# A minibinder at the surface of a GNAT-family acetyltransferase

## The starting design

The starting design was a 64-residue minibinder that lay against a GNAT-family acetyltransferase from *Levilactobacillus brevis*, mainly through its third helix and the loop leading into it. All structures and binding effects described here were computed, and none was measured.

Target sequence: MITIRPARADDDFSALAQLYLTAWQTSYQDMLPADFLNQLTVDQYHPEANWQHLFVAVNEQDQFVGVCSYGPSRRQRFASYGEINSIYLLPTQQRQGIGQRLMHAALGTLRANGFNRVVLWVLTDNQAAQQFYWHVGFRPTTVTMPQGPLNETAFVWLADEPSGDNGE

Starting binder sequence: MTLEELKKAVEESGLTLEELANEAKDKFKEKYGFTEDMFDVDSPLGRSLAFHALFIYLKERREQ

Predicted structure:
């Protein structure tokens, strides 16, 4: 049984940082230099700095299997928007609806905090992630951000938009 | 290195955070071939790369 909950000040953030490291290395393994990815270490990740804006997914042993970071958008084009900063799942936990449950918790909190619109940035070439965000209820915009050989597209969620099927 | 140790290392360097970040990015571009726009802090990926560059740079300075 997987539980979705807010992070707590007394959570094991070293264990959560390990989740960040694992997710980063698997997500970018063919997009960023291998020697850069291989030198990353757990102490380079500091989820405790933002613990009040995290939802976590934990198994019955209270081990982290997913995390979603959210907050107000920093970009002026999306002033007054909420933002999903990141969502990471262990590879073995994908396709079990955990990602949608994390997203629903974050979007619900953003809505309760007065954000009727939410933005996120996704690699333009990451079709699997874009499909996931579409099923959650996000829609692509024409706004992009080049980053060297990479490019990101902004996706937007509107509080009154239908969401996708969470039974994927 | 903890965030408190990182903050202390910045303060002890005698440089501004911006100066350190620029030095870190320059070393990172030289070592890994990244381009300046990969560090655009308006995106989560760019922010993460900028932070990794700074962290690695300050860690290497301590180890010298």
């Amino acid at each position: 049984m997987i539980t979705i909950r807010p992070a707590r000040a007394d959570d094991d953030f070293s264990a959560l940082a390990q989740l960040y490291l694992t997710a980063w290395q698997t997500s970018y393994q063919d997009m960023l230099p291998a020697d850069f990815l291989n030198q990353l270490t757990v102490d380079q990740y500091h989820p405790e700095a933002n613990w009040q804006h995290l939802f976590v997914a934990v198994n019955e042993q209270d081990q982290f299997v997913g995390v979603c970071s959210y907050g107000p958008s920093r970009r002026q084009r999306f002033a007054s928007y909420g933002e999903i900063n990141s969502i990471y799942l262990l590879p073995t936990q994908q396709r079990q609806g955990i990602g949608q449950r994390l997203m629903h918790a974050a979007l619900g909190t953003l809505r309760a905090n007065g954000f009727n619109r939410v933005v996120l940035w996704v690699l333009t070439d990451n079709q699997a992630a874009q499909q996931f965000y579409w099923h959650v209820g996000f829609r692509p915009t024409t706004v992009t951000m080049p980053q060297g050989p990479l490019n990101e597209t902004a996706f937007v969620w509107l509080a009154d938009e239908p969401s996708g099927d969470n039974g994927e | 290195m903890t965030l408190e140790e990182l903050k202390k290392a910045v303060e002890e360097s005698g440089l501004t955070l911006e100066e350190l970040a620029n030095e870190a990015k320059d070393k990172f571009k030289e070592k890994y071939g990244f381009t300046e726009d990969m560090f655009d802090v308006d995106s989560p990926l760019g922010r993460s790369l900028a932070f990794h560059a700074l962290f690695i740079y300050l860690k290497e300075r301590r180890e010298q």

On the binder's third helix, Leu45, Ser48, Leu49 and His52 gathered around the target's Trp24, while Pro44 rested against the target's Asn85 and Trp121. The binder's Phe28, Tyr32 and Phe34 covered the target's Phe36. In the binder's loop, Asp37 and Met38 followed the target segment from Gln147 to Pro149, and Asp42 formed a salt bridge with the target's Arg75. Near the binder's amino terminus, Leu3 touched the target's His46.

Each round introduced one change into the binder and compared the result with the best design so far.

## Helix 3 and the flanks of the central loop

In the first round, glutamine in place of Phe55 was predicted to strengthen binding to the target. The phenylalanine had leaned on the target's Asp43 and Gln44, a polar surface with which its ring could form no conventional hydrogen bond. Glutamine stayed against Gln44 and formed hydrogen bonds to its backbone and to the target's His46. An amide probably suited this patch better, and the change was carried forward.

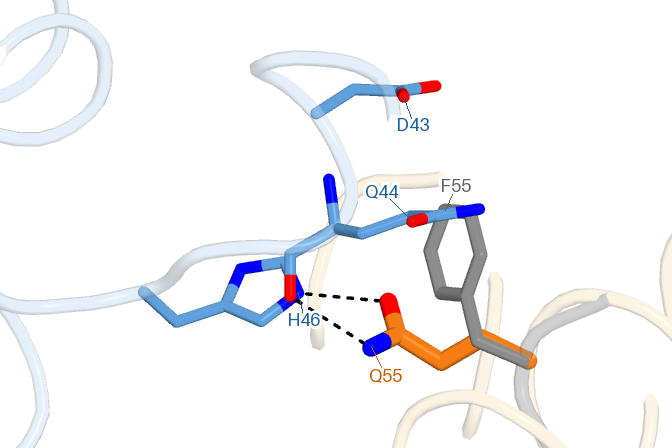
Glutamine in place of Phe55 beside the target's Asp43, Gln44 and His46, with the old side chain gray, the new one orange and the target's residues blue. Dashes in these pictures mark polar contacts in a single prediction; the discussion ignores those that don't recur across predictions.

With phenylalanine in place of Met38, the design roughly matched the best so far in predicted binding. Methionine had lain along the target's Gln147, Gly148 and Pro149, and the ring still covered the latter two, although the binder's Asp37 lost its hydrogen bond to Gly148. Either large nonpolar side chain seemed able to cover this loop. Methionine was retained.

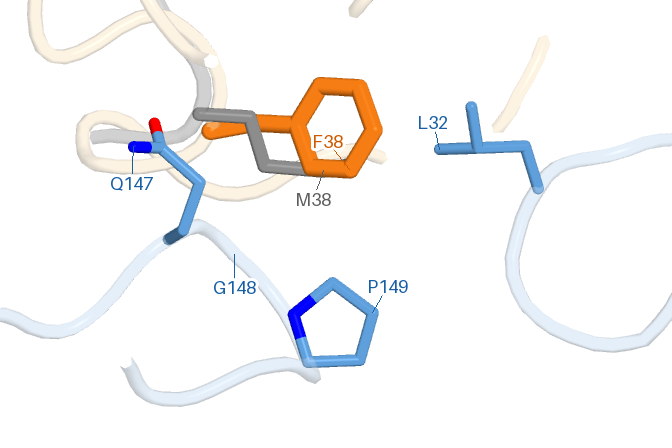
Phenylalanine in place of Met38, with the target's Leu32, Gln147, Gly148 and Pro149.

For arginine in place of Tyr32, the computed verdict on binding was unfavorable. Tyrosine had rested against the target's Asp35 and Phe36, whereas arginine found no lasting partner, despite the nearby acid. The binder's Asp37 and Met38 also lost contacts with the target's Gln147–Gly148 segment. The aromatic ring may have helped to seat this whole side of the binder, and it was kept.

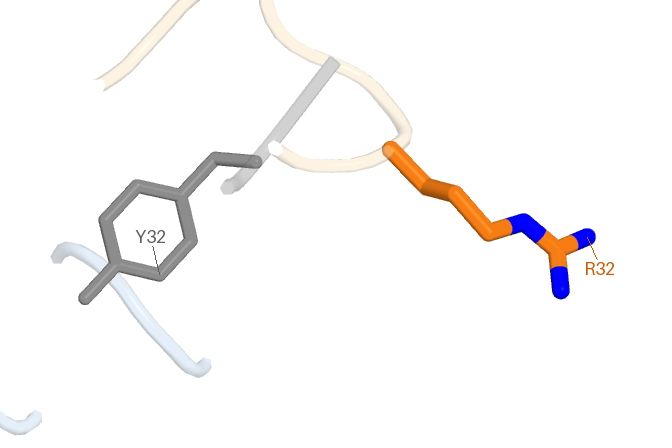
Arginine in place of Tyr32, with the old binder laid onto the new pose and no target residue close enough to be drawn.

## The margins of the interface

Valine in place of Leu6 left predicted binding essentially unchanged. Leucine had only grazed the target's His46, and the shorter valine made no consistent contact. There was apparently little to lose here, and leucine stayed.

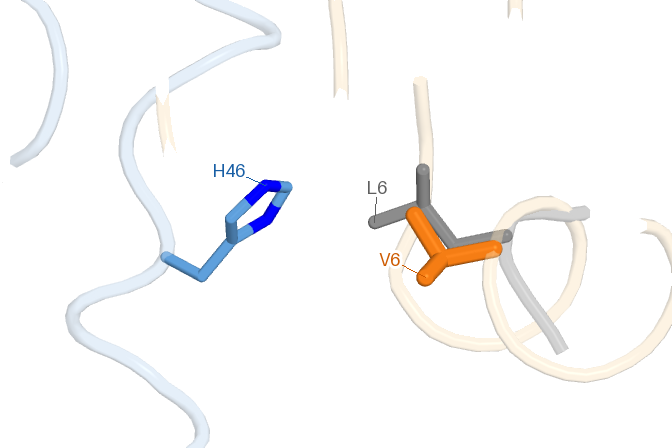
Valine in place of Leu6, near the target's His46.

The design carrying leucine in place of Ile56 was computed to bind about as well as the best so far. Both isomers lay against the target's Gln39 and Gln44, which suggested that the branching of the side chain mattered little. The change was not adopted.

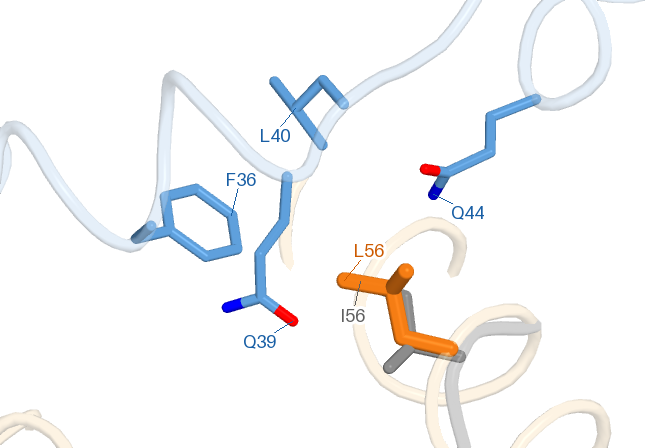
Leucine in place of Ile56, with the target's Phe36, Gln39, Leu40 and Gln44.

The predicted effect of serine in place of Thr2 was neutral. Each residue merely brushed the target's His46, so threonine's extra methyl group probably contributed little to the interface. Threonine remained.

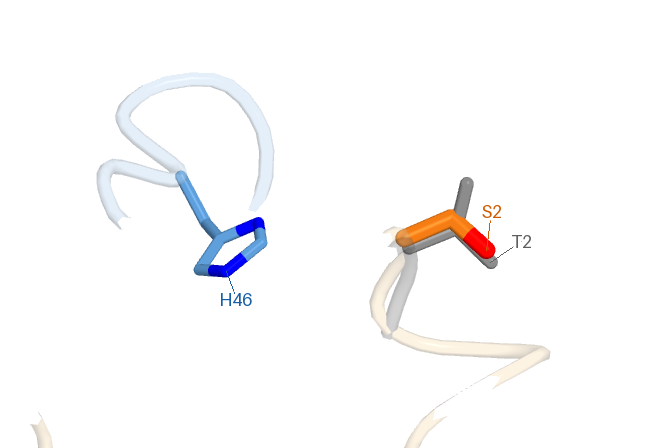
Serine in place of Thr2, near the target's His46.

## The aromatic face and the loop beside it

Leucine in place of His52 strengthened predicted binding. Histidine had sat among the target's Trp24, Phe36, Leu40 and Tyr45, a largely hydrophobic setting, with no hydrogen bond to the target to repay the burial of its nitrogens. Leucine kept contact with Trp24 and Leu40 and met the target's Gln44, while the backbone of the binder's Met38 gained a hydrogen bond to the target's Gln147. A medium-sized nonpolar side chain appeared to fit the site better, and leucine joined Gln55 in the best design so far.

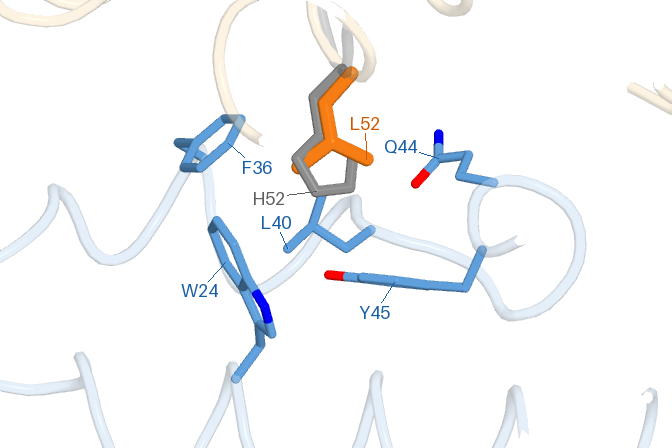
Leucine in place of His52, among the target's Trp24, Phe36, Leu40, Gln44 and Tyr45.

With leucine in place of Pro44, predicted binding fell below that of the best design so far. Proline, at the start of the binder's third helix, had fitted against the target's Asn85 and Trp121. Leucine gave up both for the target's Ser86, and the binder's Arg47 lost a hydrogen bond to Asn85. Proline's compact ring may have both matched the tryptophan surface and fixed the start of the helix, and it was retained.

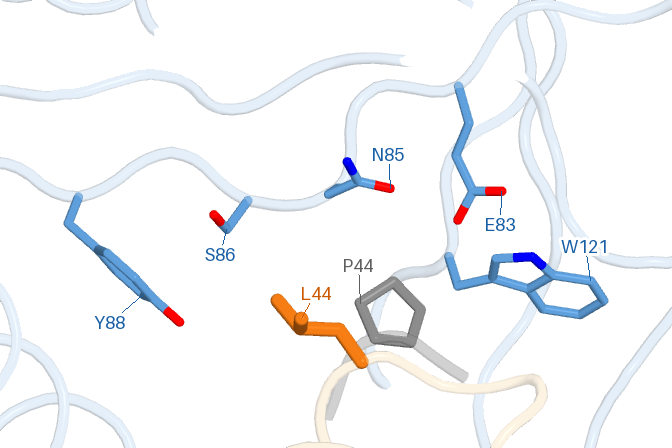
Leucine in place of Pro44, with the target's Glu83, Asn85, Ser86, Tyr88 and Trp121.

For asparagine in place of Met38, the modelled effect on binding was unfavorable. Methionine had covered the target's Gln147 and Gly148, with a backbone hydrogen bond to the former. Asparagine touched only Gly148 and bonded to its backbone, while the binder's Asp37 lost its own bond there. Since phenylalanine had been tolerated, the position seemed to need nonpolar bulk more than a polar partner. Methionine stayed.

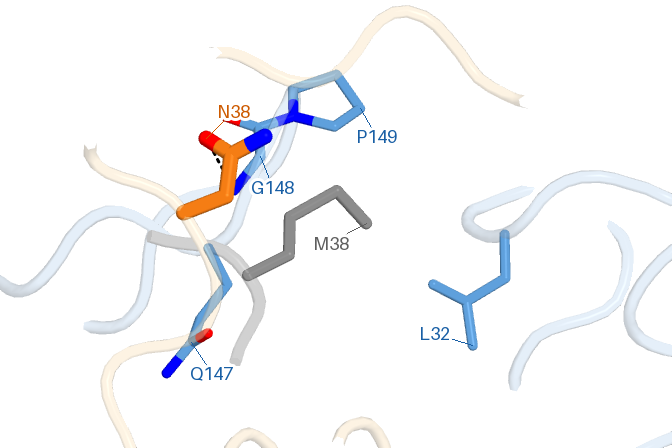
Asparagine in place of Met38, with the target's Leu32, Gln147, Gly148 and Pro149.

Tryptophan in place of Leu52 was predicted to weaken binding greatly. It preserved leucine's contacts with the target's Trp24, Leu40 and Gln44, reached Tyr45 and added a hydrogen bond to the Gln44 backbone, so the local contacts did not explain the loss. The indole may have been too bulky to let the rest of the binder settle, as the binder's Met38 lost its backbone bond to the target's Gln147. Leucine was kept.

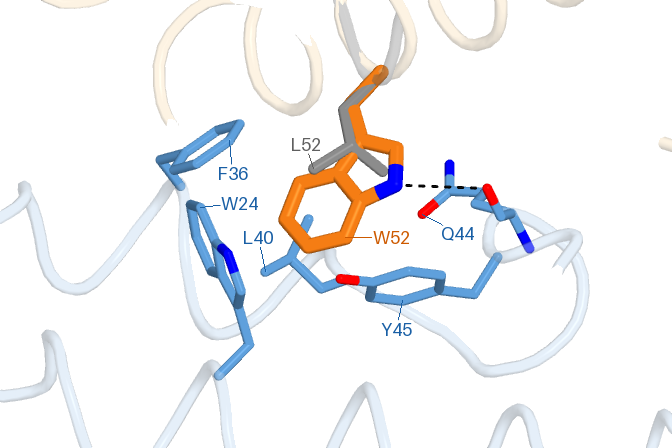
Tryptophan in place of Leu52, among the target's Trp24, Phe36, Leu40, Gln44 and Tyr45.

## The target's His46, Gly148 and Leu40 surfaces

The design with isoleucine in place of Leu3 stood about level with the best so far in predicted binding. Both side chains rested on the target's His46, presumably offering it similar nonpolar cover. Leucine was left in place.

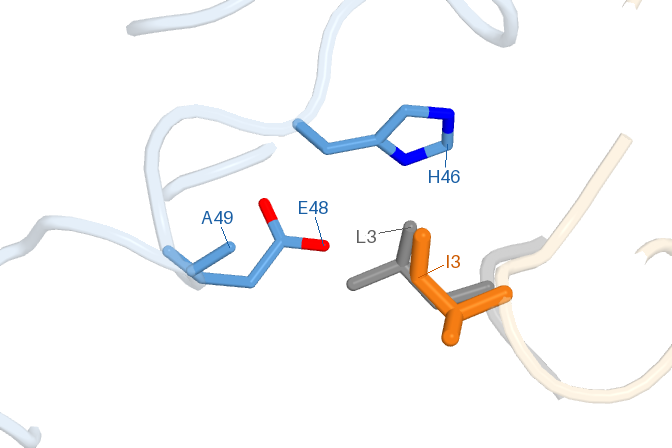
Isoleucine in place of Leu3, with the target's His46, Glu48 and Ala49.

For leucine in place of Asp37, the computed verdict was strongly unfavorable. Aspartate had touched the target's Pro146 and accepted a hydrogen bond from the backbone of Gly148. Leucine, whose side chain cannot form such a bond, scarcely reached Gly148, and the binder's Met38 and Leu45 lost contacts with the target's Gln147. The carboxylate probably helped to hold the two loops in register, and it was retained.

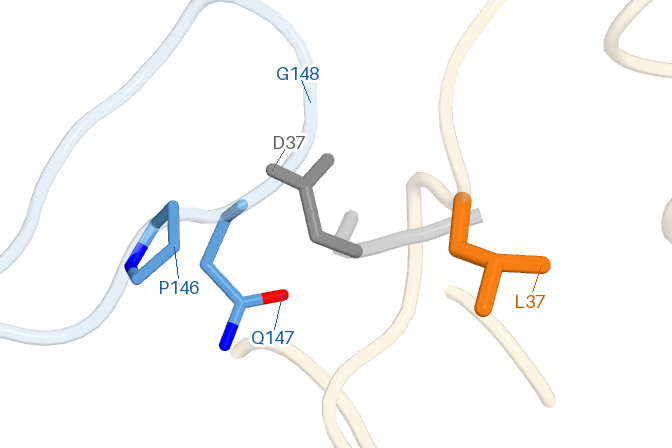
Leucine in place of Asp37, beside the target's Pro146, Gln147 and Gly148.

Alanine in place of Leu52 weakened predicted binding. Its methyl group no longer reached the target's Trp24 and only skimmed Leu40 and Gln44, probably leaving the site underfilled. Together with histidine and tryptophan, this suggested a preference for a nonpolar side chain of intermediate size, and leucine stayed.

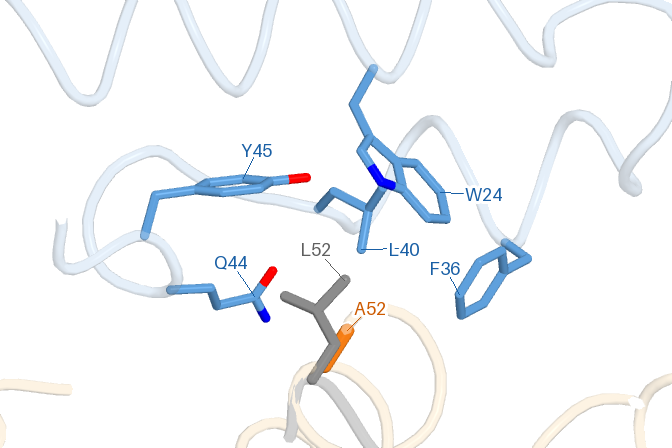
Alanine in place of Leu52, among the target's Trp24, Phe36, Leu40, Gln44 and Tyr45.

With tyrosine in place of Phe51, the design was predicted to perform much like the best so far. The ring remained against the target's His46 and gained a hydrogen bond to it, but the binder's Gln55 lost its bond to the same histidine. One interaction may simply have replaced the other. The change was not carried forward.

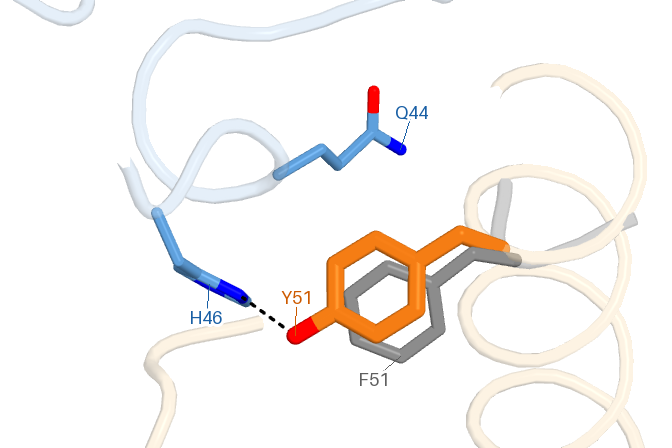
Tyrosine in place of Phe51, with the target's Gln44 and His46.

The modelled outcome for lysine in place of Ile56 was neutral. Isoleucine had been in only slight contact with the target's Phe36, Gln39 and Gln44, whereas lysine formed a hydrogen bond to Gln39. The binder's Lys31 gained a salt bridge with the target's Asp35, while the binder's Asp37 lost its bond to the target's Gly148. These gains and losses may have offset one another, and isoleucine remained.

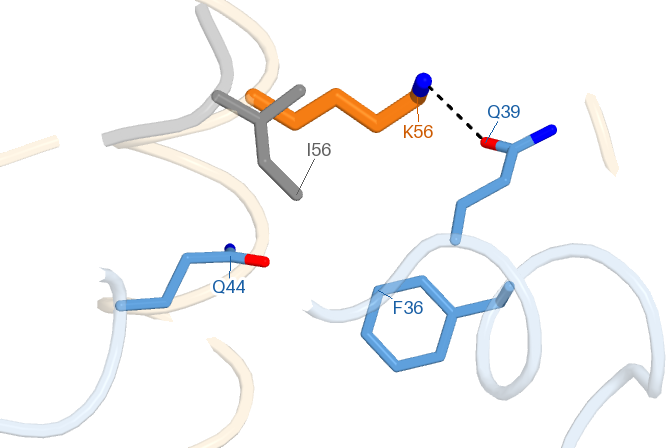
Lysine in place of Ile56, with the target's Phe36, Gln39 and Gln44.

## Around the target's Phe36, Gln147 and Arg74

Methionine in place of Phe28 was predicted to strengthen binding. Both side chains lay against the target's Phe36, but with methionine the binder's Leu52 also reached that ring. Contacts with the target's Gln147 were both gained and lost, so the cause was not clear-cut. The flexible methionine may have allowed a closer fit around Phe36, and the change was carried forward.

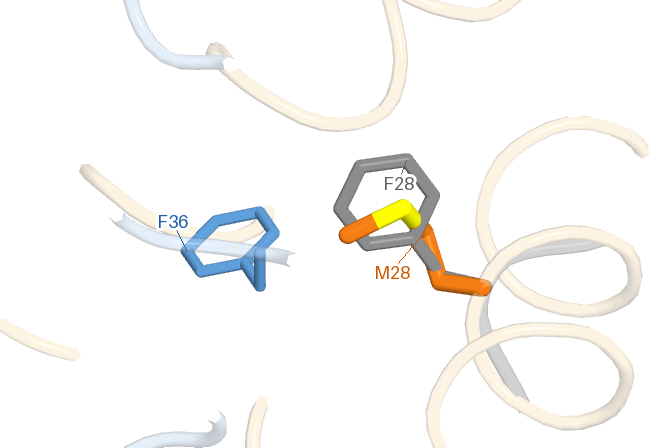
Methionine in place of Phe28, against the target's Phe36.

With methionine in place of Ile56, the design roughly equalled the best so far in computed binding. The side chain traded contact with the target's Gln39 for Phe36, which the binder's Leu52 then ceased to touch. As with leucine and lysine, the position appeared permissive, and isoleucine was kept.

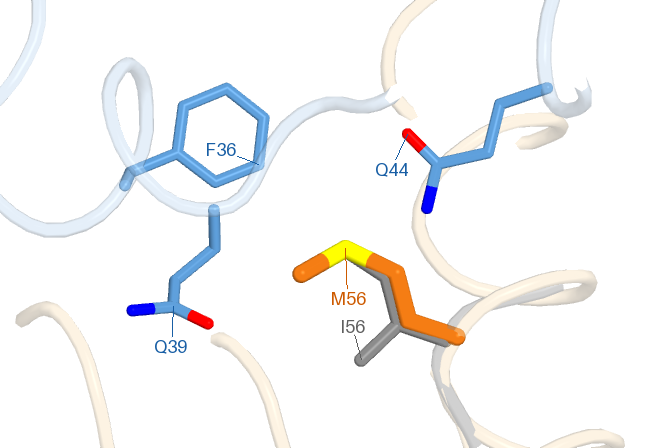
Methionine in place of Ile56, with the target's Phe36, Gln39 and Gln44.

For glutamate in place of Asp37, the predicted verdict was neutral. Glutamate lost a backbone hydrogen bond to the target's Gln147 but still lay against that residue and still bonded to the Gly148 backbone. Set beside the leucine result, this suggested that the carboxylate mattered more than the length of the chain. Aspartate stayed.

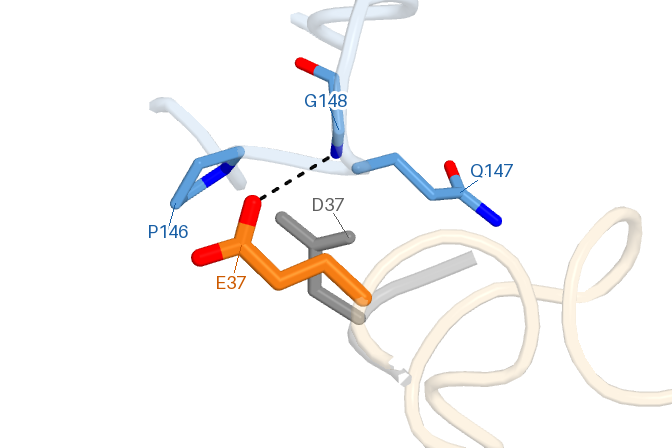
Glutamate in place of Asp37, beside the target's Pro146, Gln147 and Gly148.

Lysine in place of Arg47 left predicted binding about the same. Arginine had formed a hydrogen bond to the target's Asn85 but also lay against the like-charged Arg74, whereas lysine made no persistent contact. Relief from repulsion may have balanced the lost bond, and the change was not adopted.

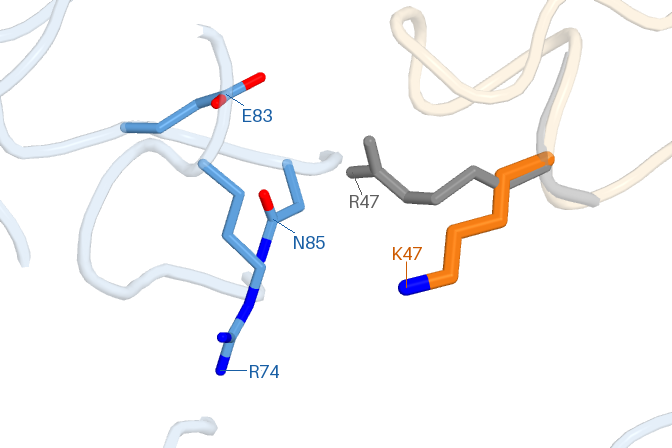
Lysine in place of Arg47, with the target's Arg74, Glu83 and Asn85.

## What the target asks of a binder

The best design overall carried methionine in place of Phe28, leucine in place of His52 and glutamine in place of Phe55. It was predicted to bind far better than the starting design, and its interface was modelled with confidence.

Final binder sequence: MTLEELKKAVEESGLTLEELANEAKDKMKEKYGFTEDMFDVDSPLGRSLAFLALQIYLKERREQ

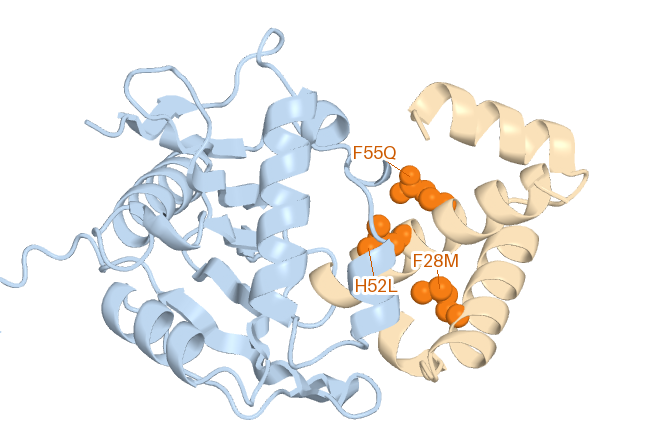
The whole final complex, with the target pale blue, the binder pale orange and the side chains that differ from the start shown as orange spheres.

The predictions favored well-fitted nonpolar cover for the target's Trp24, Phe36 and Leu40. On the binder, this meant leucine at position 52, methionine at 28 and tyrosine at 32. The binder's Leu45, Leu49 and Phe34 also lined this face, and its Asp42 and Ser43 paired with the target's Arg75 and Glu152, but none of these was varied.

Around that core, the predictions favored glutamine at binder position 55 for the target's Gln44 and His46, and proline at 44 against the target's Asn85 and Trp121. The target's Gln147–Gly148 segment was best served by a carboxylate at binder position 37 and a large nonpolar side chain at 38. Binder positions 2, 3, 6, 47, 51 and 56 tolerated the mostly conservative changes tried.

The changes to avoid, on these predictions, were a much larger or smaller side chain at binder position 52, leucine at 37 or 44, arginine at 32 and asparagine at 38. A new hydrogen bond did not by itself ensure stronger predicted binding, and the favored side chains were those that appeared to match both the chemistry of their site and the room it offered.